Engineer: The surface this minibinder covers takes in a short stretch of strand, parts of nearby helices and several loops carrying acidic side chains. It belongs to a pyridoxamine 5'-phosphate oxidase family protein from Paenibacillaceae.

The target sequence is: MGKFLTELNEELIKFIHNQHMFFTATAPSDNGRINLSPKGYDCLKIENNQSIIYMDYAGSGNETANHLKDNKKITLMWNSFDQKPLILRIYGYGEVFEKHTETYANLLQNHFPEIDPKSARQVFKIKIEAVQTSCGFGVPIMDYIGDRDTLMKWTKNKTSQGILDEYIEKHGTRLDEKFPLNK

The 70-residue starting binder is: MFEREYRGYIVRPIPQPDGWVKVKLYDANDPNPYRRPEVVFVKLPTNEMPTLEEAMEVGRRALDELLARQ

Co-folded model of the target and the binder:
């Protein structure tokens, strides 16, 4: 049996902090594919009970940002892999703050001082609309081994070569534009 | 990522907005040093986000305490 809340509480904030990854789900306004993305590397911080900020690294696609620009709707999900089962979903509205804007720089400096601002792609600020828990009894127990270093090494290389921004721009095309559904 | 080596560990402190520091401690001598970090949360006496150097000092103290228990 799950709960439905309009904001986070201390117990759920502590649960989020203890997770090593989360998932984001977004969709375009019109006909198009739903996007589901895993996120790691301690890229998310809880500003308060109704506000989340997460920093986004570059990747081969940019569907989350594209969909947020359409309709702002986002679902975040965490699930426990340890002895205490829980699934936590946050439904919210996200705003995208792009690299090289003053707001981006301020959000990174204020919330992610440990991260090189040249190495991030964008920052999302999410207003929480609803919080839902469910039992999670079906999720297996897993040991956390550690984070991969692949994304960080790749990002450092692109940043040091001065080509990260070019990569980000080149990989911003919507998936449904590249691979239309009607074909 | 902000991290430093200390007493054979890689210390990675991650300051939080509410005066907490999340500390990841990796055994630098492990063949895979990013395997199974010790993760510690420490609350500071302030509700403000600590500076990186304050967070690193928290991280070093967290390691000292971990090693003292062994």
């Amino acid at each position: 049996m799950g709960k439905f809340l309009t904001e986070l509480n201390e117990e759920l904030i502590k649960f989020i902090h203890n997770q090593h990854m989360f998932f984001t789900a977004t969709a375009p306004s019109d006909n198009g594919r739903i996007n589901l993305s895993p996120k790691g590397y301690d890229c998310l911080k809880i500003e308060n009970n109704q506000s989340i900020i997460y920093m986004d690294y570059a990747g081969s696609g940019n569907e989350t940002a594209n969909h947020l620009k359409d309709n702002k709707k986002i679902t975040l999900m965490w699930n426990s892999f340890d002895q205490k089962p829980l699934i936590l979903r946050i439904y919210g509205y996200g705003e995208v703050f792009e690299k090289h804007t003053e707001t981006y720089a301020n959000l990174l400096q204020n919330h992610f001082p440990e991260i090189d601002p040249k190495s991030a792609r964008q920052v999302f600020k999410i207003k929480i609309e609803a919080v839902q828990t469910s039992c999670g009894f079906g999720v297996p127990i897993m040991d956390y081994i550690g984070d991969r270093d692949t994304l960080m090494k790749w990002t450092k290389n692109k940043t040091s070569q001065g080509i990260l921004d070019e990569y980000i721009e080149k990989h911003g095309t919507r998936l449904d534009e590249k691979f239309p559904l009607n074909k | 990522m902000f991290e430093r080596e200390y007493r054979g560990y890689i210390v990675r402190p991650i300051p939080q907005p509410d005066g907490w520091v999340k500390v990841k401690l990796y055994d630098a001598n492990d063949p895979n040093p990013y395997r199974r970090p010790e993760v510690v949360f420490v609350k500071l006496p302030t509700n403000e986000m600590p500076t990186l150097e304050e967070a690193m000092e928290v991280g070093r103290r967290a390691l000292d305490e971990l090693l003292a228990r062994q």

How does each candidate compare with the best design so far?

Analyst: The structures and the direction of every binding change are computed, with no measurement to confirm them. Each candidate is built on the best design so far, and its substitutions carry forward only if it ranks higher.

Engineer: Should the K24M candidate bind the target worse than the starting design?

Analyst: Yes, it is predicted to bind far worse. Binder K24, on the third strand, forms salt bridges with target D42 and D147. With methionine there, the binder has no reliable placement. The likely reason is that a nonpolar side chain leaves those carboxylates without a polar partner.

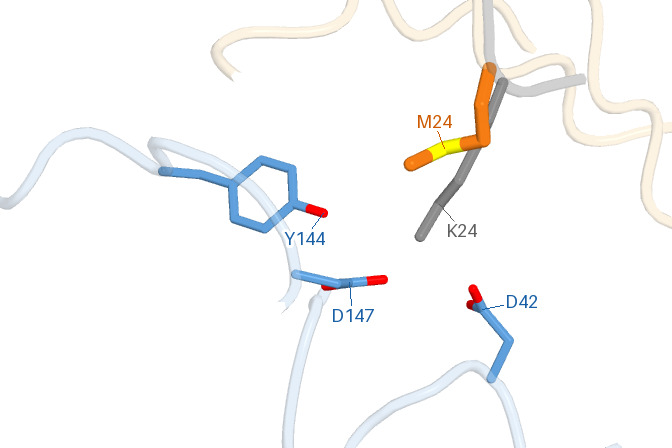
K24M is shown with the old side chain in gray, the new one in orange, and target D42, Y144 and D147 in blue. Dashes in these pictures mark polar contacts in a single prediction; the description keeps to bonds found in a majority of the models.

Engineer: Is the P15I candidate a poorer binder than the starting design?

Analyst: Yes, a poorer one in the predictions. Binder P15, on the second strand, makes a backbone hydrogen bond to target K45. Isoleucine keeps it and adds packing against target P113. Other contacts appear too, but binder P17 loses target K45 and binder M49 loses target H111. Proline's rigid ring may hold the strand in a shape that suits this surface.

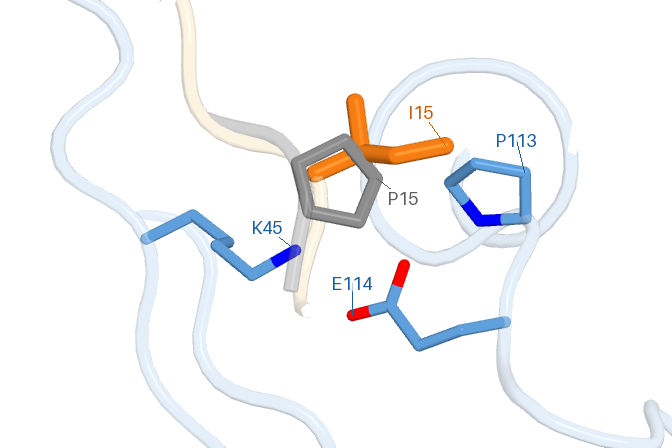
P15I is shown beside target K45, P113 and E114.

Engineer: Are P15Q, P17K and K22N together a gain or a loss for binding?

Analyst: Seemingly a large loss, as modelled. Besides the backbone bond from binder P15, the starting design has P17 against target K45 and H111. Its third-strand K22 pairs with target D42 and hydrogen bonds to the backbone of target H17. The candidate yields no trustworthy complex. Asparagine lacks lysine's reach and charge, but its effect cannot be separated from that of replacing the prolines.

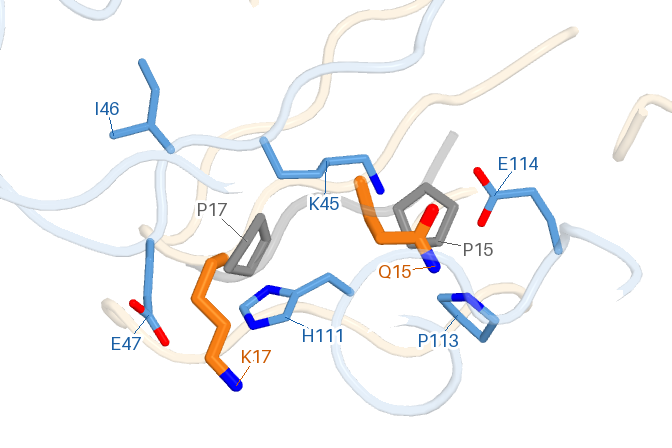
P17K and P15Q are shown with target K45, I46, E47, H111, P113 and E114.

Engineer: Does Q16H hurt binding?

Analyst: No, it is predicted to help, and this becomes the best design so far. Binder Q16, on the second strand, only grazes target H17 and K45, whereas histidine settles against K45. Its flat ring plausibly offers a better surface for lysine's hydrocarbon stem. Binder M1, P15 and R36 also gain packing with target M152, P113 and I145, respectively.

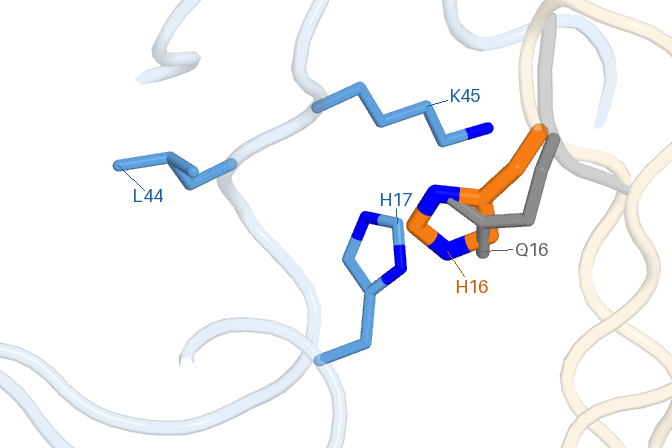
Q16H is shown near target H17, L44 and K45.

Engineer: Is binding preserved, improved or reduced following K24H?

Analyst: Preserved, by the predictions, so K24 stays. The binder's lysine salt bridges to target D42 and D147 give way to a histidine hydrogen bond to D42, while binder R12 picks up a salt bridge with that same aspartate. A polar side chain, helped by another positive charge, may suffice where methionine does not.

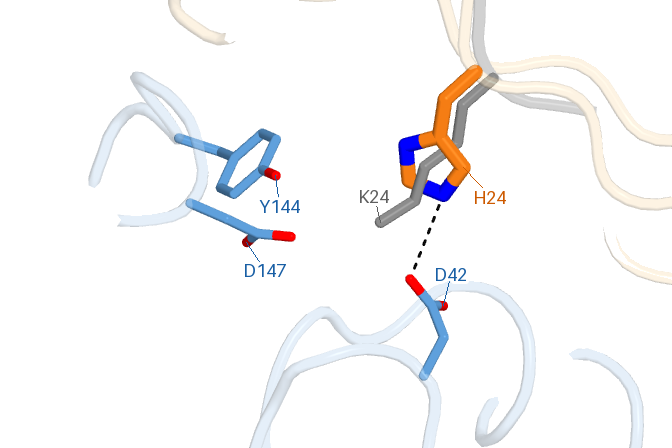
K24H is shown with target D42, Y144 and D147.

Engineer: Should a candidate with R35L, M49T and L52Y bind worse than the best design so far?

Analyst: Yes, far worse binding is expected. Beforehand, binder loop residue R35 rests on target I145, binder loop residue M49 on target H111 and P113, and the binder's helical L52 on target P113 and E114. Afterwards no dependable arrangement emerges. Threonine may be too short or tyrosine too bulky, but no substitution can be singled out.

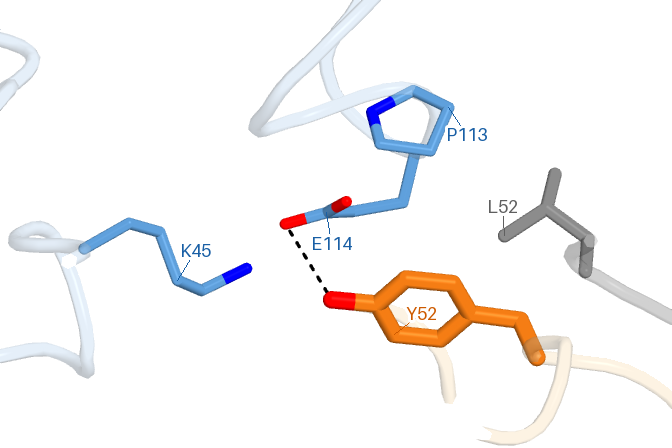
L52Y is shown beside target K45, P113 and E114.

Engineer: Is the D18L candidate a poorer binder?

Analyst: No, it is a better binder as computed, and L18 joins H16 in the best design so far. In this binder loop, aspartate only brushes target E47, and leucine lightly touches target I13, I46, E47 and N48. Removing a negative charge near a glutamate may matter more than such faint packing. Binder I14 gains contact with target E114, while binder F2 loses it and binder M1 leaves target M152.

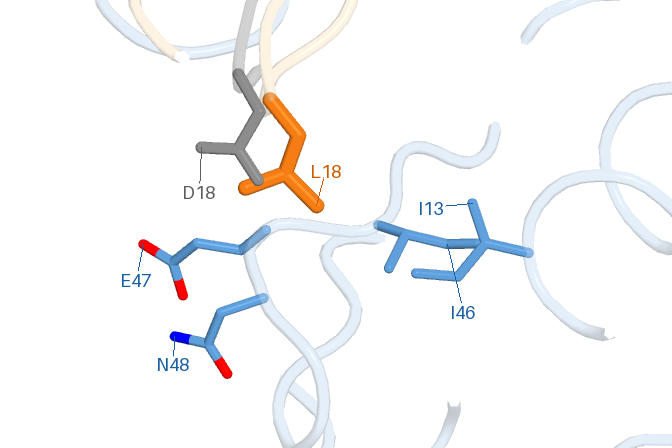
D18L is shown with target I13, I46, E47 and N48.

Engineer: Is combining I14W, R36M and M49I a gain or a loss?

Analyst: A large predicted loss. On the binder's second strand, W14 touches target D42 and E114 just as isoleucine does. In the binder's loops, M36 still meets target I145 but lacks R36's backbone hydrogen bond to it, and I49 keeps target H111 but loses P113. A backbone bond needs no particular side chain, so the loop may have moved, though the responsible substitution is unclear.

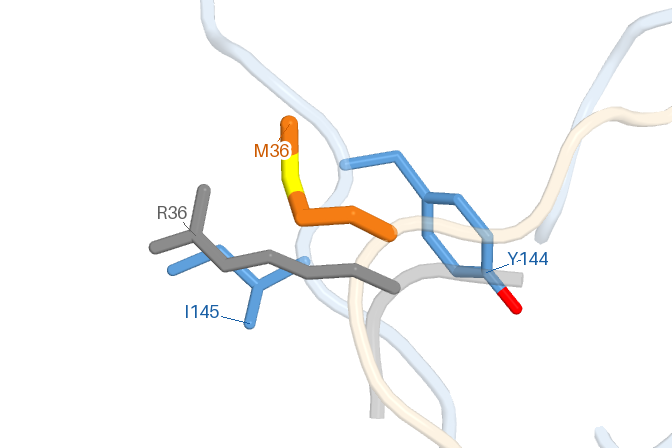
R36M is shown next to target Y144 and I145.

Engineer: Do K24T, F41Y and L52F hurt binding?

Analyst: Yes, they are predicted to hurt it badly. Binder T24 gives up the salt bridges to target D42 and D147, and binder F52 loses leucine's hold on target P113 and E114. On the binder's fourth strand, Y41 still lies against target H17. Packing shifts elsewhere too, but the losses at binder positions 24 and 52 are plausible contributors.

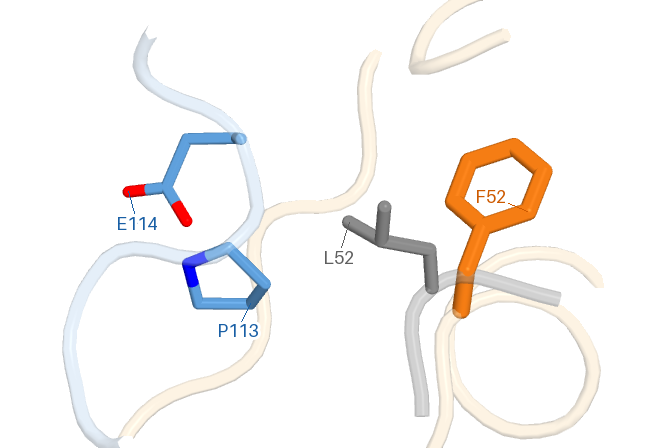
L52F is shown with target P113 and E114.

Engineer: Is binding preserved, improved or reduced with P15K?

Analyst: Greatly reduced, as modelled. Lysine retains proline's backbone bond to target K45 and its contact with target P113. However, binder I14 parts from target E114, and binder M49 from target H111 and P113. As with isoleucine here, the losses fall elsewhere, suggesting that proline helps position other binder residues.

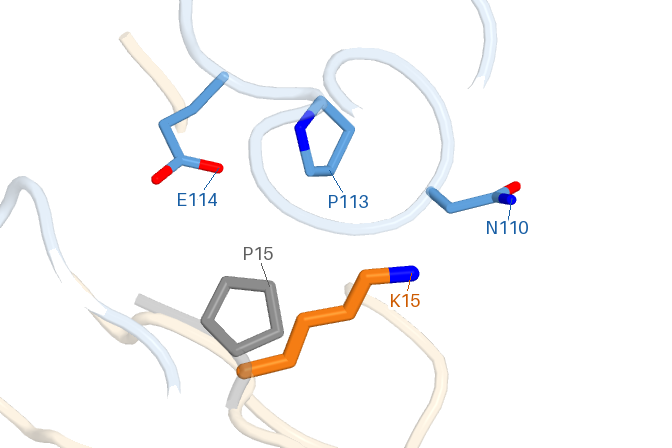
P15K is shown near target N110, P113 and E114.

Engineer: Should F2H, H16W and W20R together bind worse than the best design so far?

Analyst: Yes, the prediction is far worse. Before the substitutions, binder loop residue F2 skims target E114, binder H16 lies against target K45, and the binder's third-strand W20 against target H17. None of the replacements keeps a stable contact, the binder shifts, and its P17 loses target E47. Ring size and shape may matter on these strands, but the individual effects are unresolved.

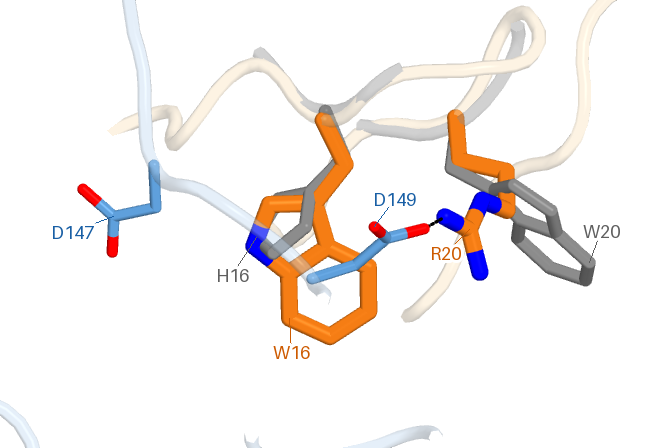
H16W and W20R are shown with target D147 and D149, with the old binder laid onto the new pose.

Engineer: Is a candidate with only P17K a poorer binder?

Analyst: Yes, it is expected to be much poorer. Binder P17, on the second strand, now nestles against target K45, I46 and E47. Lysine trades all that for contact with target H111. A compact ring probably fits the target strand better than a long, flexible, charged chain.

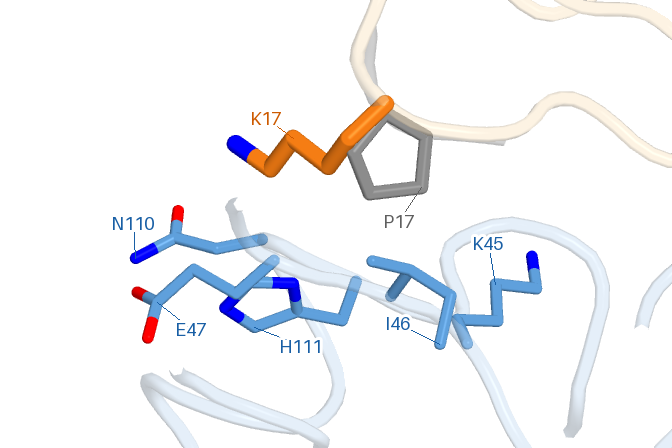
P17K is shown with target K45, I46, E47, N110 and H111.

Engineer: Do I14N, P37H and L52M amount to a gain or a loss?

Analyst: Seemingly a loss, on the predictions. Binder N14 drops the packing against target D42 but hydrogen bonds to target K45 and E114. Binder loop residue H37 keeps proline's contact with target Y144, adds a hydrogen bond to it and reaches target G146 and D147. Binder M52 keeps leucine's partners. However, binder R36 loses its backbone bond and packing with target I145. The new hydrogen bonds, which compete with water, may not repay that loss.

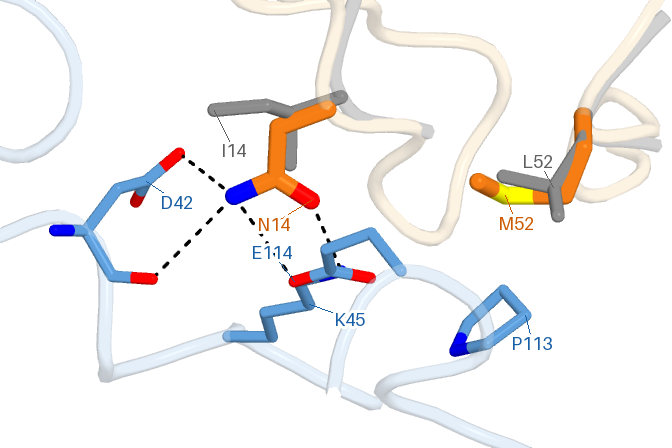
I14N and L52M are shown with target D42, K45, P113 and E114.

Engineer: Does R35Y hurt binding?

Analyst: No, computed binding is essentially unchanged, so R35 stays. Either side chain in this binder loop leans on target I145. Arginine's stem and tyrosine's ring both offer nonpolar surface, which suggests the charge matters little here.

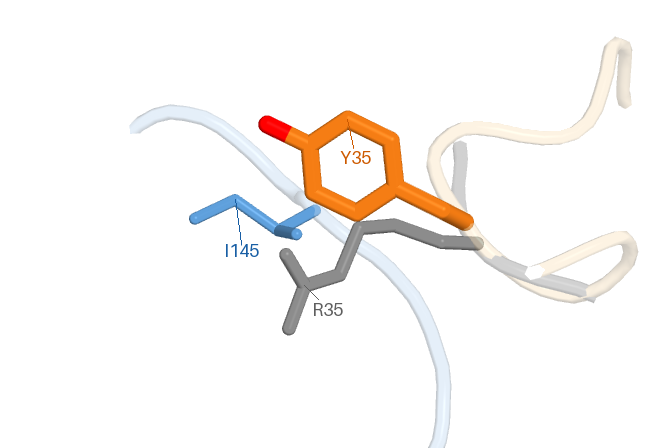
R35Y is shown beside target I145.

Engineer: Is binding preserved, improved or reduced following N29S, F41L and E53D?

Analyst: Improved, as predicted, and all three carry forward. Binder L41 contacts target K14 as well as H17, which phenylalanine already reaches. Binder positions 29, in a loop, and 53, in the helix, have no lasting target contact before or after. Binder F2, H16 and W20 gain target E114, H17 and E10, respectively, while binder I14, P15 and K22 shed some packing. The smaller leucine may let the sheet settle against the target helix, but no candidate isolates it.

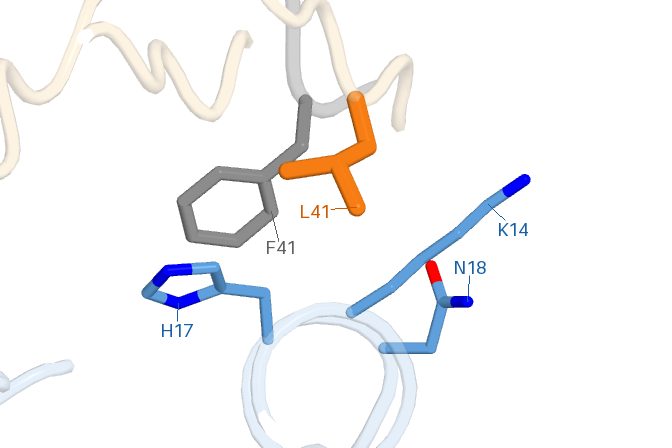
F41L is shown with target K14, H17 and N18.

Engineer: Should a candidate with F2W, L18E and K24Q bind worse than the best design so far?

Analyst: Yes, it is predicted to bind far worse, and it sits differently on the target. Binder W2 leaves target E114 for H20 and the backbone of N18. Binder E18 abandons leucine's light contacts around target E47, pairing with target K153 but approaching the like charge of target D149. Binder Q24 has only a hydrogen bond to target D42 in place of the salt bridges. Adding negative charge and removing positive charge probably suits the original acidic site poorly.

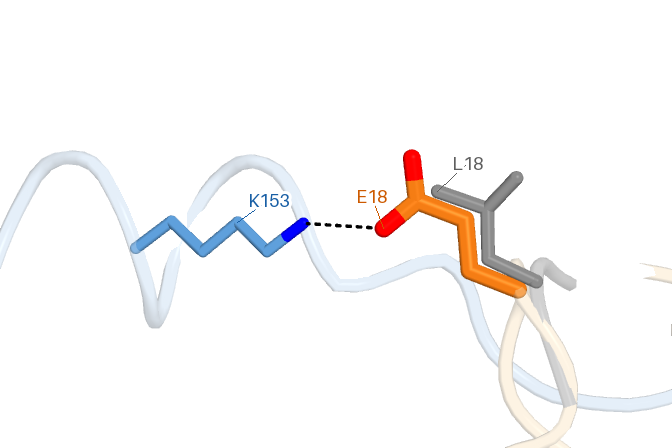
L18E is shown with target K153, with the old binder laid onto the new pose.

Engineer: Which design ranks best overall?

Analyst: The one carrying Q16H, D18L, N29S, F41L and E53D. It is predicted to bind far better than the start, and its interface is modelled with confidence.

Its sequence is: MFEREYRGYIVRPIPHPLGWVKVKLYDASDPNPYRRPEVVLVKLPTNEMPTLDEAMEVGRRALDELLARQ

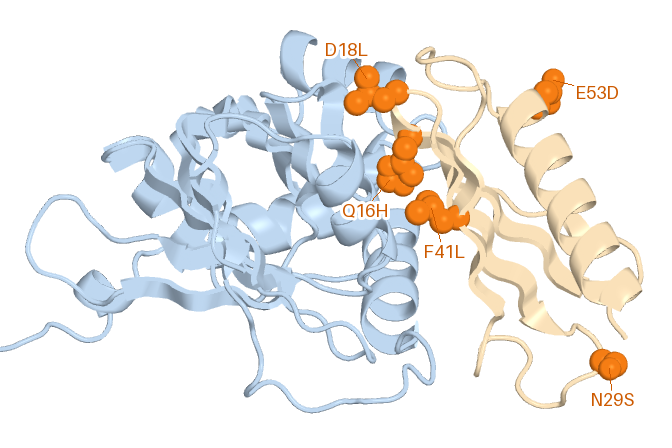
The whole final complex is shown with the target in pale blue, the binder in pale orange and the side chains that differ from the start as orange spheres.

Engineer: What does this target want from a binder?

Analyst: The predictions favor compact rings at binder P15, H16 and P17, along the target strand around K45, followed by leucine rather than an acid at binder position 18. They favor positive or hydrogen-bonding partners for target D42 and D147, supplied by binder K22 and K24, with histidine tolerated at 24.

Around these, the favored design places nonpolar side chains: binder W20 and L41 against the target helix bearing K14 and H17, and binder F2, M49 and L52 over target H111, P113 and E114. Binder R36 holds a backbone bond to target I145, while position 35 accepts arginine or tyrosine. Support for much of this outer packing is less direct, because those substitutions come in groups.

The predictions argue against replacing binder P15 or P17, putting a nonpolar side chain at binder position 24, or giving up the backbone bond to target I145 for extra side-chain hydrogen bonds.